# Minibinder mutations against a Thermoactinomycetaceae cytoplasmic protein

The target is a cytoplasmic protein from Thermoactinomycetaceae, or possibly one domain of it.

Target sequence: MTTELQQKLDAFYHEVQKEEFLNKRGLANEVPYFIFDYPPEEELIVRAAVERYVQRLPIEVLHVNMFDLMMEQFSGVGVDSLLELEREEGTDELFDAMSPSLESRSLAKIIAERSRGKQMIFITRMGSVYPMIRTNSILYNLGDLKVNVPVVVFYPGSYSEQGLMMFNRFPTQRYYRAFSIKS

Starting binder and first reference: QTKAEKKMLKLEKKAQKIAVKVMEKKNDDDDDDDDDDDDFDDEDLDLGFLELLLLTFEQFKAIIKQ

All structures and effects below are model predictions, untested by experiment.

## 1. Leu47Trp/Leu50Val

Binder loop residue Leu47 has no lasting target contact, while Leu50, in helix 2, rests against target Met71, Leu82 and Leu83. Predicted binding under Leu47Trp/Leu50Val is impaired, so the reference stays. Trp47 finds no steady partner, and Val50 trades target Met71 for Leu94. Valine may be too small for this hydrophobic patch, but either mutation could be responsible.

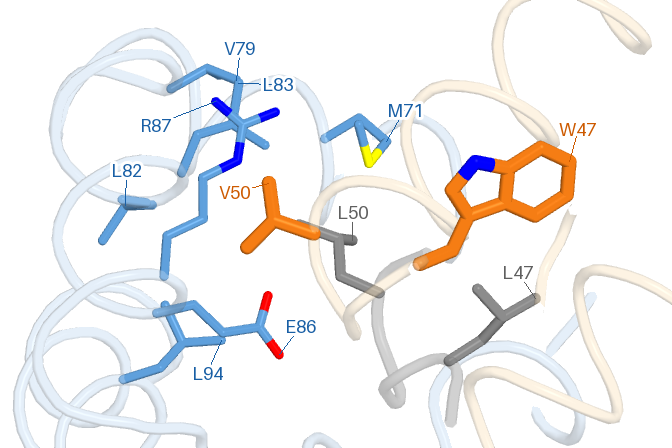
Leu47Trp/Leu50Val with target Met71, Leu82, Leu83 and Leu94, showing old side chains in gray, new ones in orange and target residues in blue. Only one of the repeated predictions is pictured each time, with dashes for its possible hydrogen bonds; only those that persist from model to model count as bonds in the text.

## 2. Leu47Glu/Phe49Arg

Binder Leu47 lacks a steady partner, whereas Phe49, in helix 2, touches target Phe95 and Met132. When Leu47Glu/Phe49Arg enters the reference, predicted binding declines sharply. The binder cannot be placed reliably. Putting a charge in a hydrophobic site is probably costly, though Glu47 may contribute.

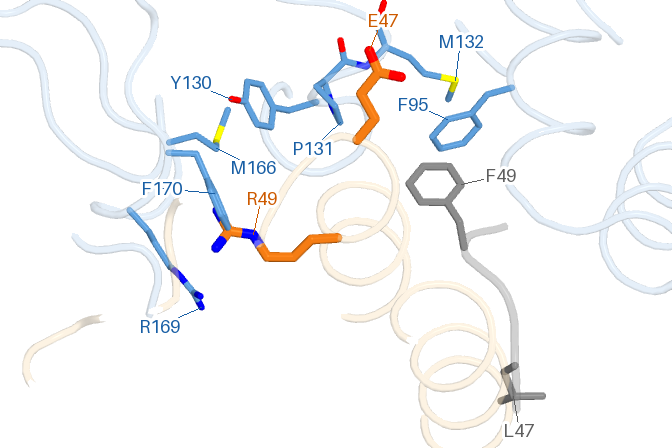
Leu47Glu/Phe49Arg overlaid on the reference pose, with target Phe95, Pro131 and Met132.

## 3. Glu12Arg

Binder Glu12, in helix 1, forms salt bridges with target Arg47 and Arg125 and a hydrogen bond with Ser128. As for Glu12Arg, the binder is predicted to bind worse. Its position becomes uncertain, plausibly because charge reversal replaces attraction to the arginines with repulsion.

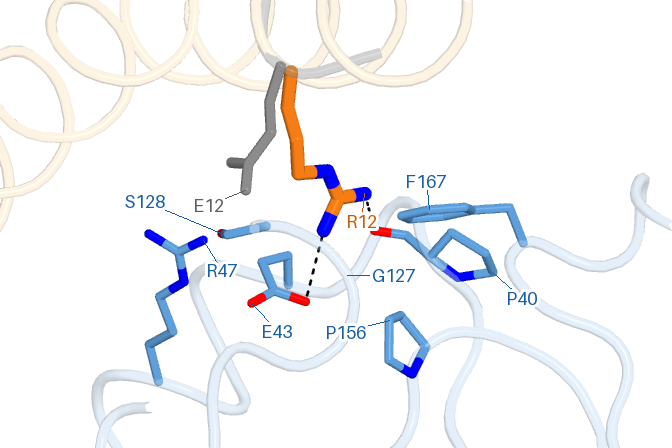
Glu12Arg with target Glu43, Arg47 and Ser128.

## 4. Leu50Arg/Glu51Lys

In binder helix 2, Leu50 meets target Met71, Leu82 and Leu83, and Glu51 pairs with target Arg87. Once Leu50Arg/Glu51Lys is introduced, the design becomes a much weaker binder in the model. No dependable pose emerges. Arg50 would put charge among hydrophobic groups and Lys51 could repel the target arginine, but their effects cannot be separated.

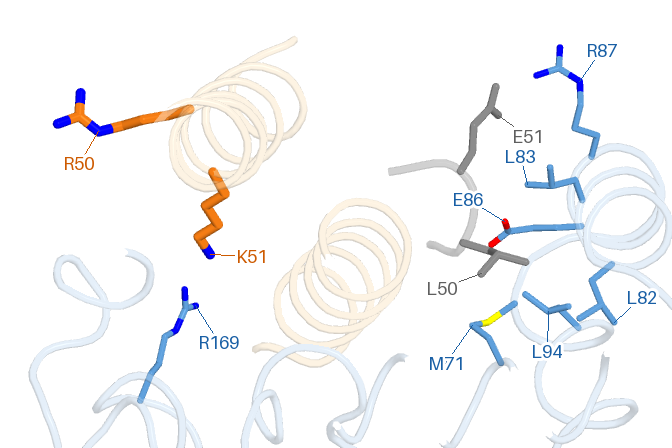
Leu50Arg/Glu51Lys overlaid on the reference pose, with target Met71, Leu82, Leu83 and Arg87.

## 5. Glu5Asp/Ile18Val

In binder helix 1, Glu5 touches target Leu44 and Ile18 touches target Thr91. Against the reference, Glu5Asp/Ile18Val logs as worse in predicted binding. Its placement is unresolved. Both side chains lose a carbon and are less suited to a helix, so reach or helix stability may suffer.

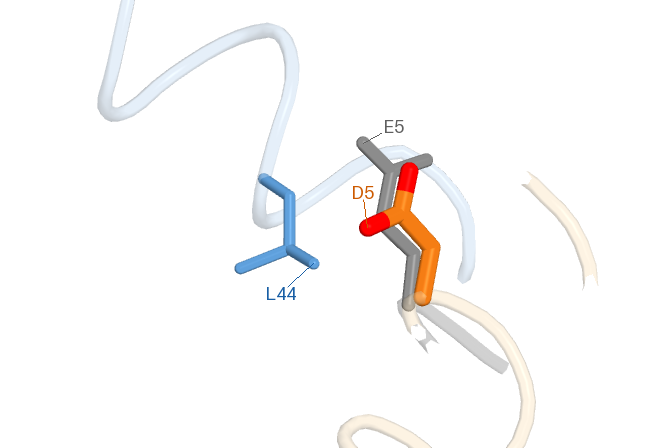
Glu5Asp with target Leu44.

## 6. Leu50Ile

Binder Leu50 contacts target Met71, Leu82 and Leu83, and hydrogen-bonds to Glu86 through the backbone. Predicted binding under Leu50Ile is preserved, and the reference is unchanged. The pose shifts, Ile50 exchanges target Met71 for Leu94, and binder Glu24 gains a salt bridge with target Arg134. Val50 makes the same exchange, so losing Met71 is unlikely by itself to explain design 1.

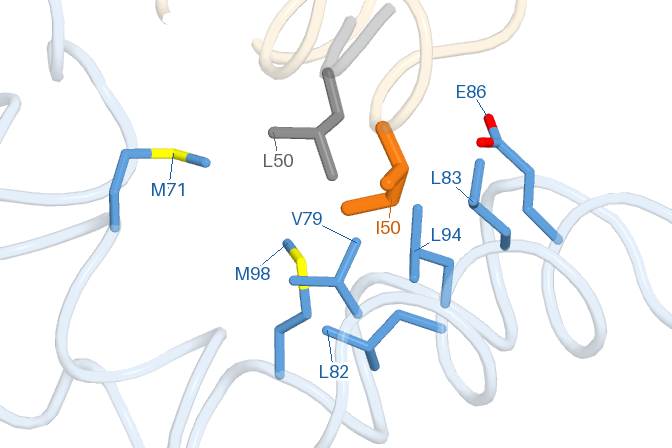
Leu50Ile with target Met71, Leu82, Leu83 and Leu94.

## 7. Leu53Val

Binder Leu53, in helix 2, lies against target Phe67. When Leu53Val enters the reference, predicted binding declines. Val53 still reaches that ring, so the contacts offer no clear explanation. A shorter, beta-branched side chain may cover it less well or weaken the helix.

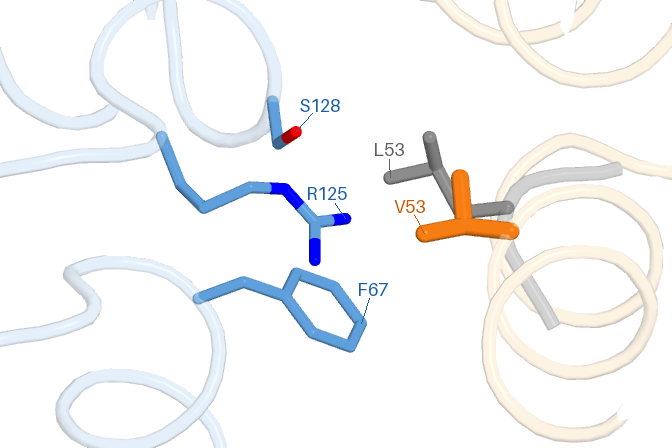
Leu53Val with target Phe67, Arg125 and Ser128.

## 8. Glu12Asn

Binder Glu12 engages target Arg47, Arg125 and Ser128. As for Glu12Asn, the binder is expected to bind worse. The model gives no trustworthy pose. Both neutral and positive replacements fall short, suggesting that the site needs glutamate's negative charge, perhaps also its length.

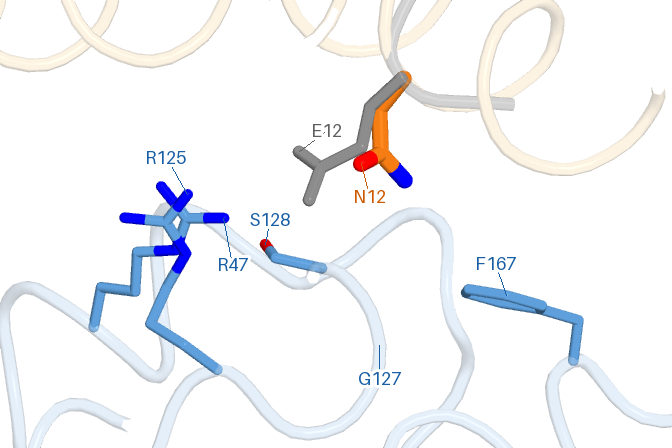
Glu12Asn with target Arg47, Arg125 and Ser128.

## 9. Phe49Leu

The ring of binder Phe49 sits against target Phe95 and Met132. Once Phe49Leu is introduced, the design becomes a weaker binder in the model. Its docking is uncertain. Leucine is still hydrophobic, so the likely deficit is size or aromatic shape.

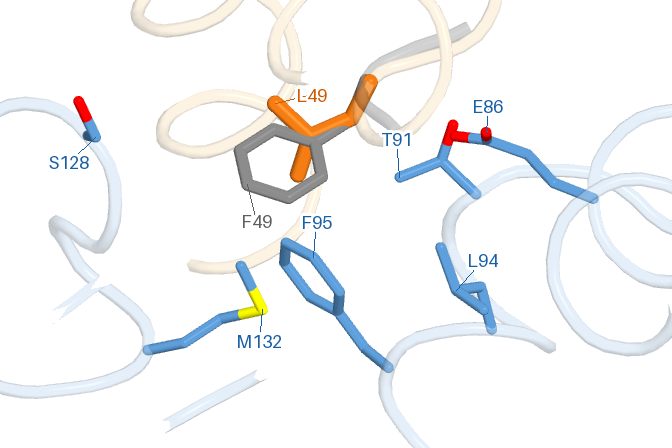
Phe49Leu with target Leu94, Phe95 and Met132.

## 10. Phe49Trp

Binder Phe49 touches target Phe95 and Met132, with a backbone hydrogen bond to Glu86. Against the reference, Phe49Trp logs as better in predicted binding and becomes the new reference. Trp49 keeps those contacts and adds target Met70, Thr91, Leu94 and Met98. The larger ring appears to fill a hydrophobic pocket that phenylalanine only partly occupies, consistent with the leucine result.

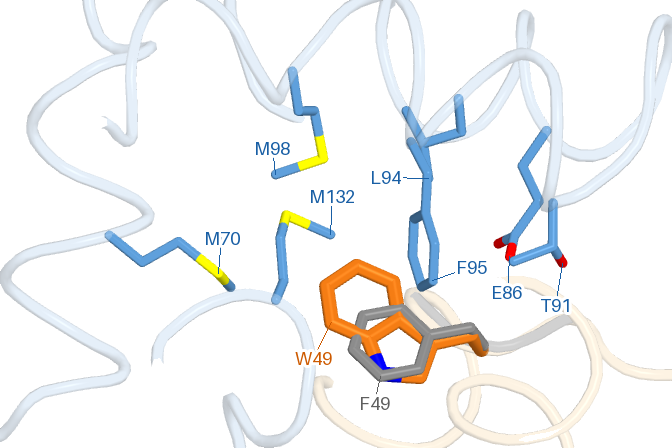
Phe49Trp with target Met70, Leu94, Phe95, Met98 and Met132.

## 11. Lys17Glu/Leu54Ile

Binder Lys17, in helix 1, sits near the like-charged target Arg169, and Leu54, in helix 2, touches target Phe67 and Leu83. Predicted binding under Lys17Glu/Leu54Ile is preserved, so the Trp49 reference stays. Glu17 forms a salt bridge with target Arg169, while Ile54 loses Phe67. The effects may cancel, or both may be small.

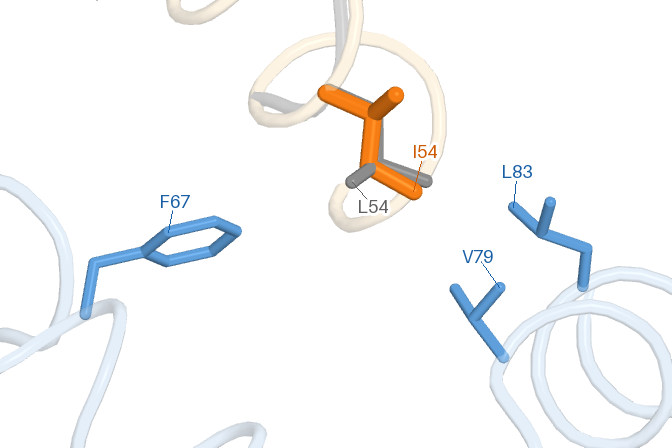
Leu54Ile with target Phe67, Val79 and Leu83.

## 12. Gln16Arg

Binder Gln16, in helix 1, leans on target Phe167. When Gln16Arg enters the reference, predicted binding holds steady, and the mutation is not kept. Arg16 retains the contact, which may depend more on the carbon stem than on the polar tip. Binder Glu12 loses its hydrogen bond to target Ser128 without evident net cost.

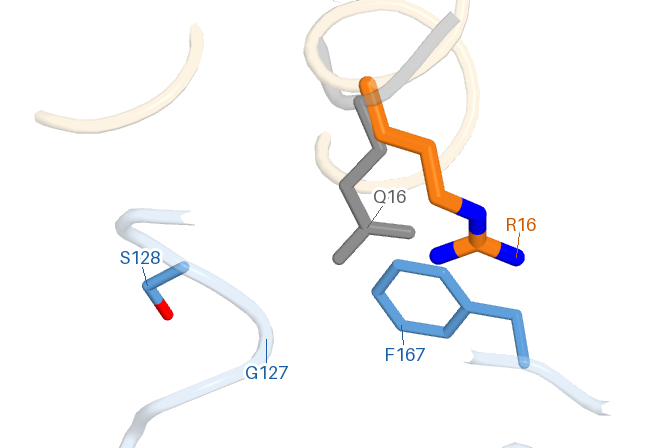
Gln16Arg with target Gly127, Ser128 and Phe167.

## 13. Val20Ala/Met23Leu

In binder helix 1, Val20 contacts target Tyr130 and Phe170, and Met23 contacts target Phe95 and Pro131. As for Val20Ala/Met23Leu, the binder is expected to bind about as well as before, and neither mutation is kept. Ala20 retains only target Phe170, while Leu23 trades Phe95 for Tyr130. This hydrophobic surface seems to accept some redistribution of bulk.

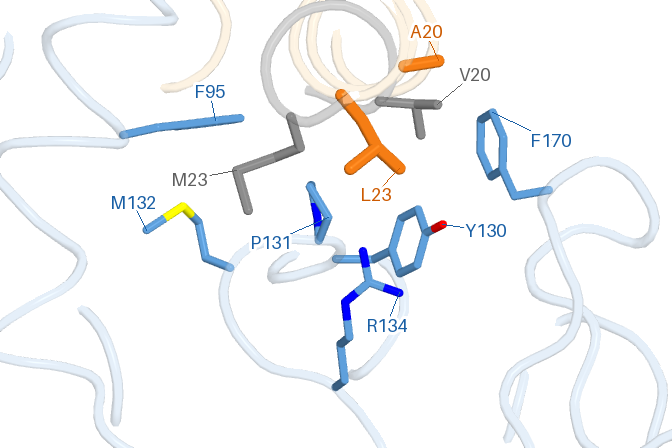
Val20Ala/Met23Leu with target Phe95, Tyr130, Pro131 and Phe170.

## 14. Gly48Phe

Binder Gly48, in the loop just before helix 2, only grazes target Glu86 and Thr91. Once Gly48Phe is introduced, the design becomes a far weaker binder in the model. No convincing pose is found. The ring may lack room, or the loop may need a backbone shape that glycine adopts most easily.

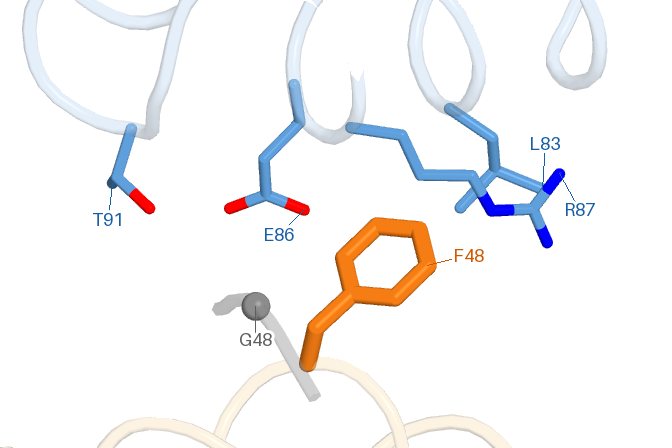
Gly48Phe overlaid on the reference pose, with target Glu86, Arg87 and Thr91.

## 15. Gln16Glu/Phe57Glu

Binder Gln16 touches target Phe167, and Phe57, in helix 2, makes only glancing contact with target Asp68 and Arg125. Against the reference, Gln16Glu/Phe57Glu logs as equivalent in predicted binding and is not kept. Glu16 maintains its contact. Glu57 forms a salt bridge with target Arg125 but also approaches Asp68, so repulsion may offset the gain.

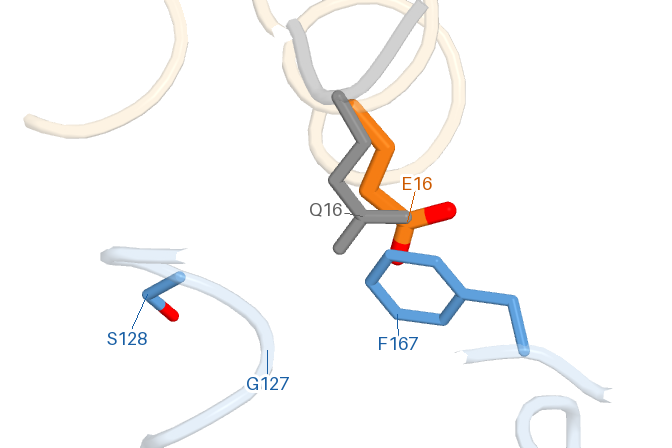
Gln16Glu with target Gly127, Ser128 and Phe167.

## 16. Phe57Asp/Phe60Tyr

In binder helix 2, Phe57 skims target Asp68 and Arg125, while Phe60 rests on target Leu44 and Arg47. Predicted binding under Phe57Asp/Phe60Tyr is greatly improved, and this design becomes the reference. Asp57 touches target Phe67 and pairs with Arg125, though it lies near Asp68. Tyr60 keeps the ring contacts and adds a hydrogen bond to target Glu51. Both changes seem to suit this charged surface better than plain phenyl rings. Since the same salt bridge brings no net gain in design 15, the tyrosine or aspartate's shorter shape may matter, but neither is tried alone.

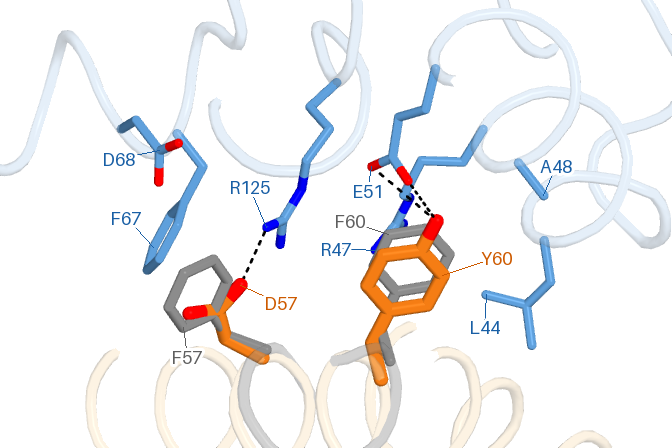
Phe57Asp/Phe60Tyr with target Leu44, Arg47, Glu51, Phe67, Asp68 and Arg125.

## 17. Glu12Asn

In the current reference, binder Glu12 still forms salt bridges with target Arg47 and Arg125. When Glu12Asn is introduced here, predicted binding declines, and the reference stays. Asn12 only brushes target Arg47 and Ser128, both salt bridges vanish, and binder Lys26 loses its pairing with target Asp96. Glutamate appears to remain important even with Asp57 near the same target Arg125.

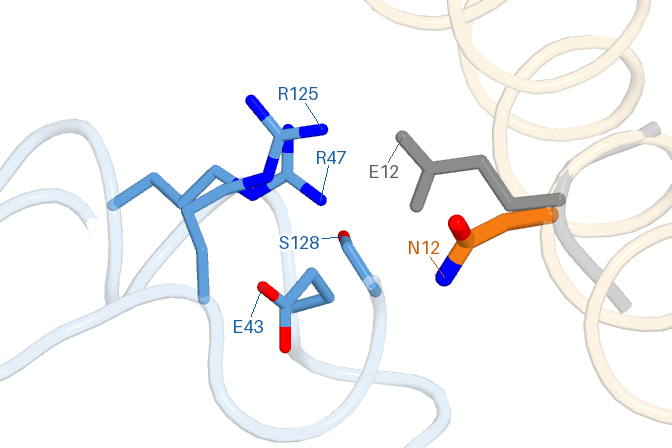
Glu12Asn with target Arg47, Arg125 and Ser128.

## Final design

The best overall is design 16, carrying Phe49Trp/Phe57Asp/Phe60Tyr. It is predicted to bind far better than the starting binder, with a confidently modelled interface.

Final sequence: QTKAEKKMLKLEKKAQKIAVKVMEKKNDDDDDDDDDDDDFDDEDLDLGWLELLLLTDEQYKAIIKQ

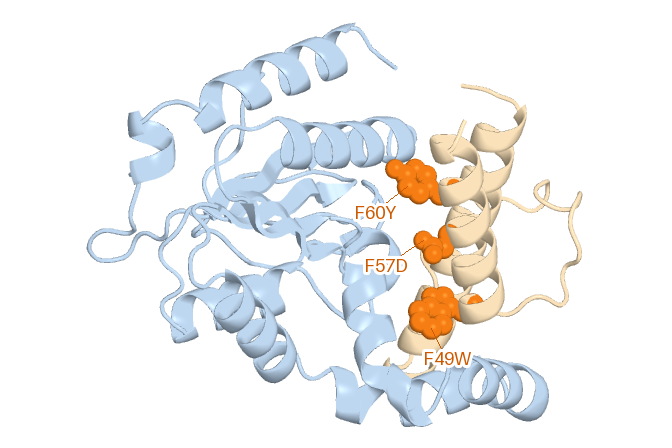
The final complex, with the target pale blue, the binder pale orange and the side chains changed from the start as orange spheres.

## What the target wants

The predictions favor a large aromatic at binder position 49, with tryptophan the best tried, in the pocket lined by target Met70, Leu94, Phe95, Met98 and Met132. Nearby, they favor leucine or isoleucine at binder position 50 against target Leu82 and Leu83, and leucine over valine at 53 against target Phe67.

On the charged surface, they favor binder Glu12 facing target Arg47 and Arg125. They also favor binder Asp57 and Tyr60 together, reaching target Arg125 and Glu51 respectively. Binder position 16 accepts long side chains of either charge, and the combinations tried at 17/54 and 20/23 are tolerated without gain.

The models argue against removing the charge at binder position 12, shrinking 49 or 53, and adding bulk at Gly48. Paired mutations also caution, less conclusively, against positive charge at 49 to 51 and shorter side chains at 5, 18 and 50.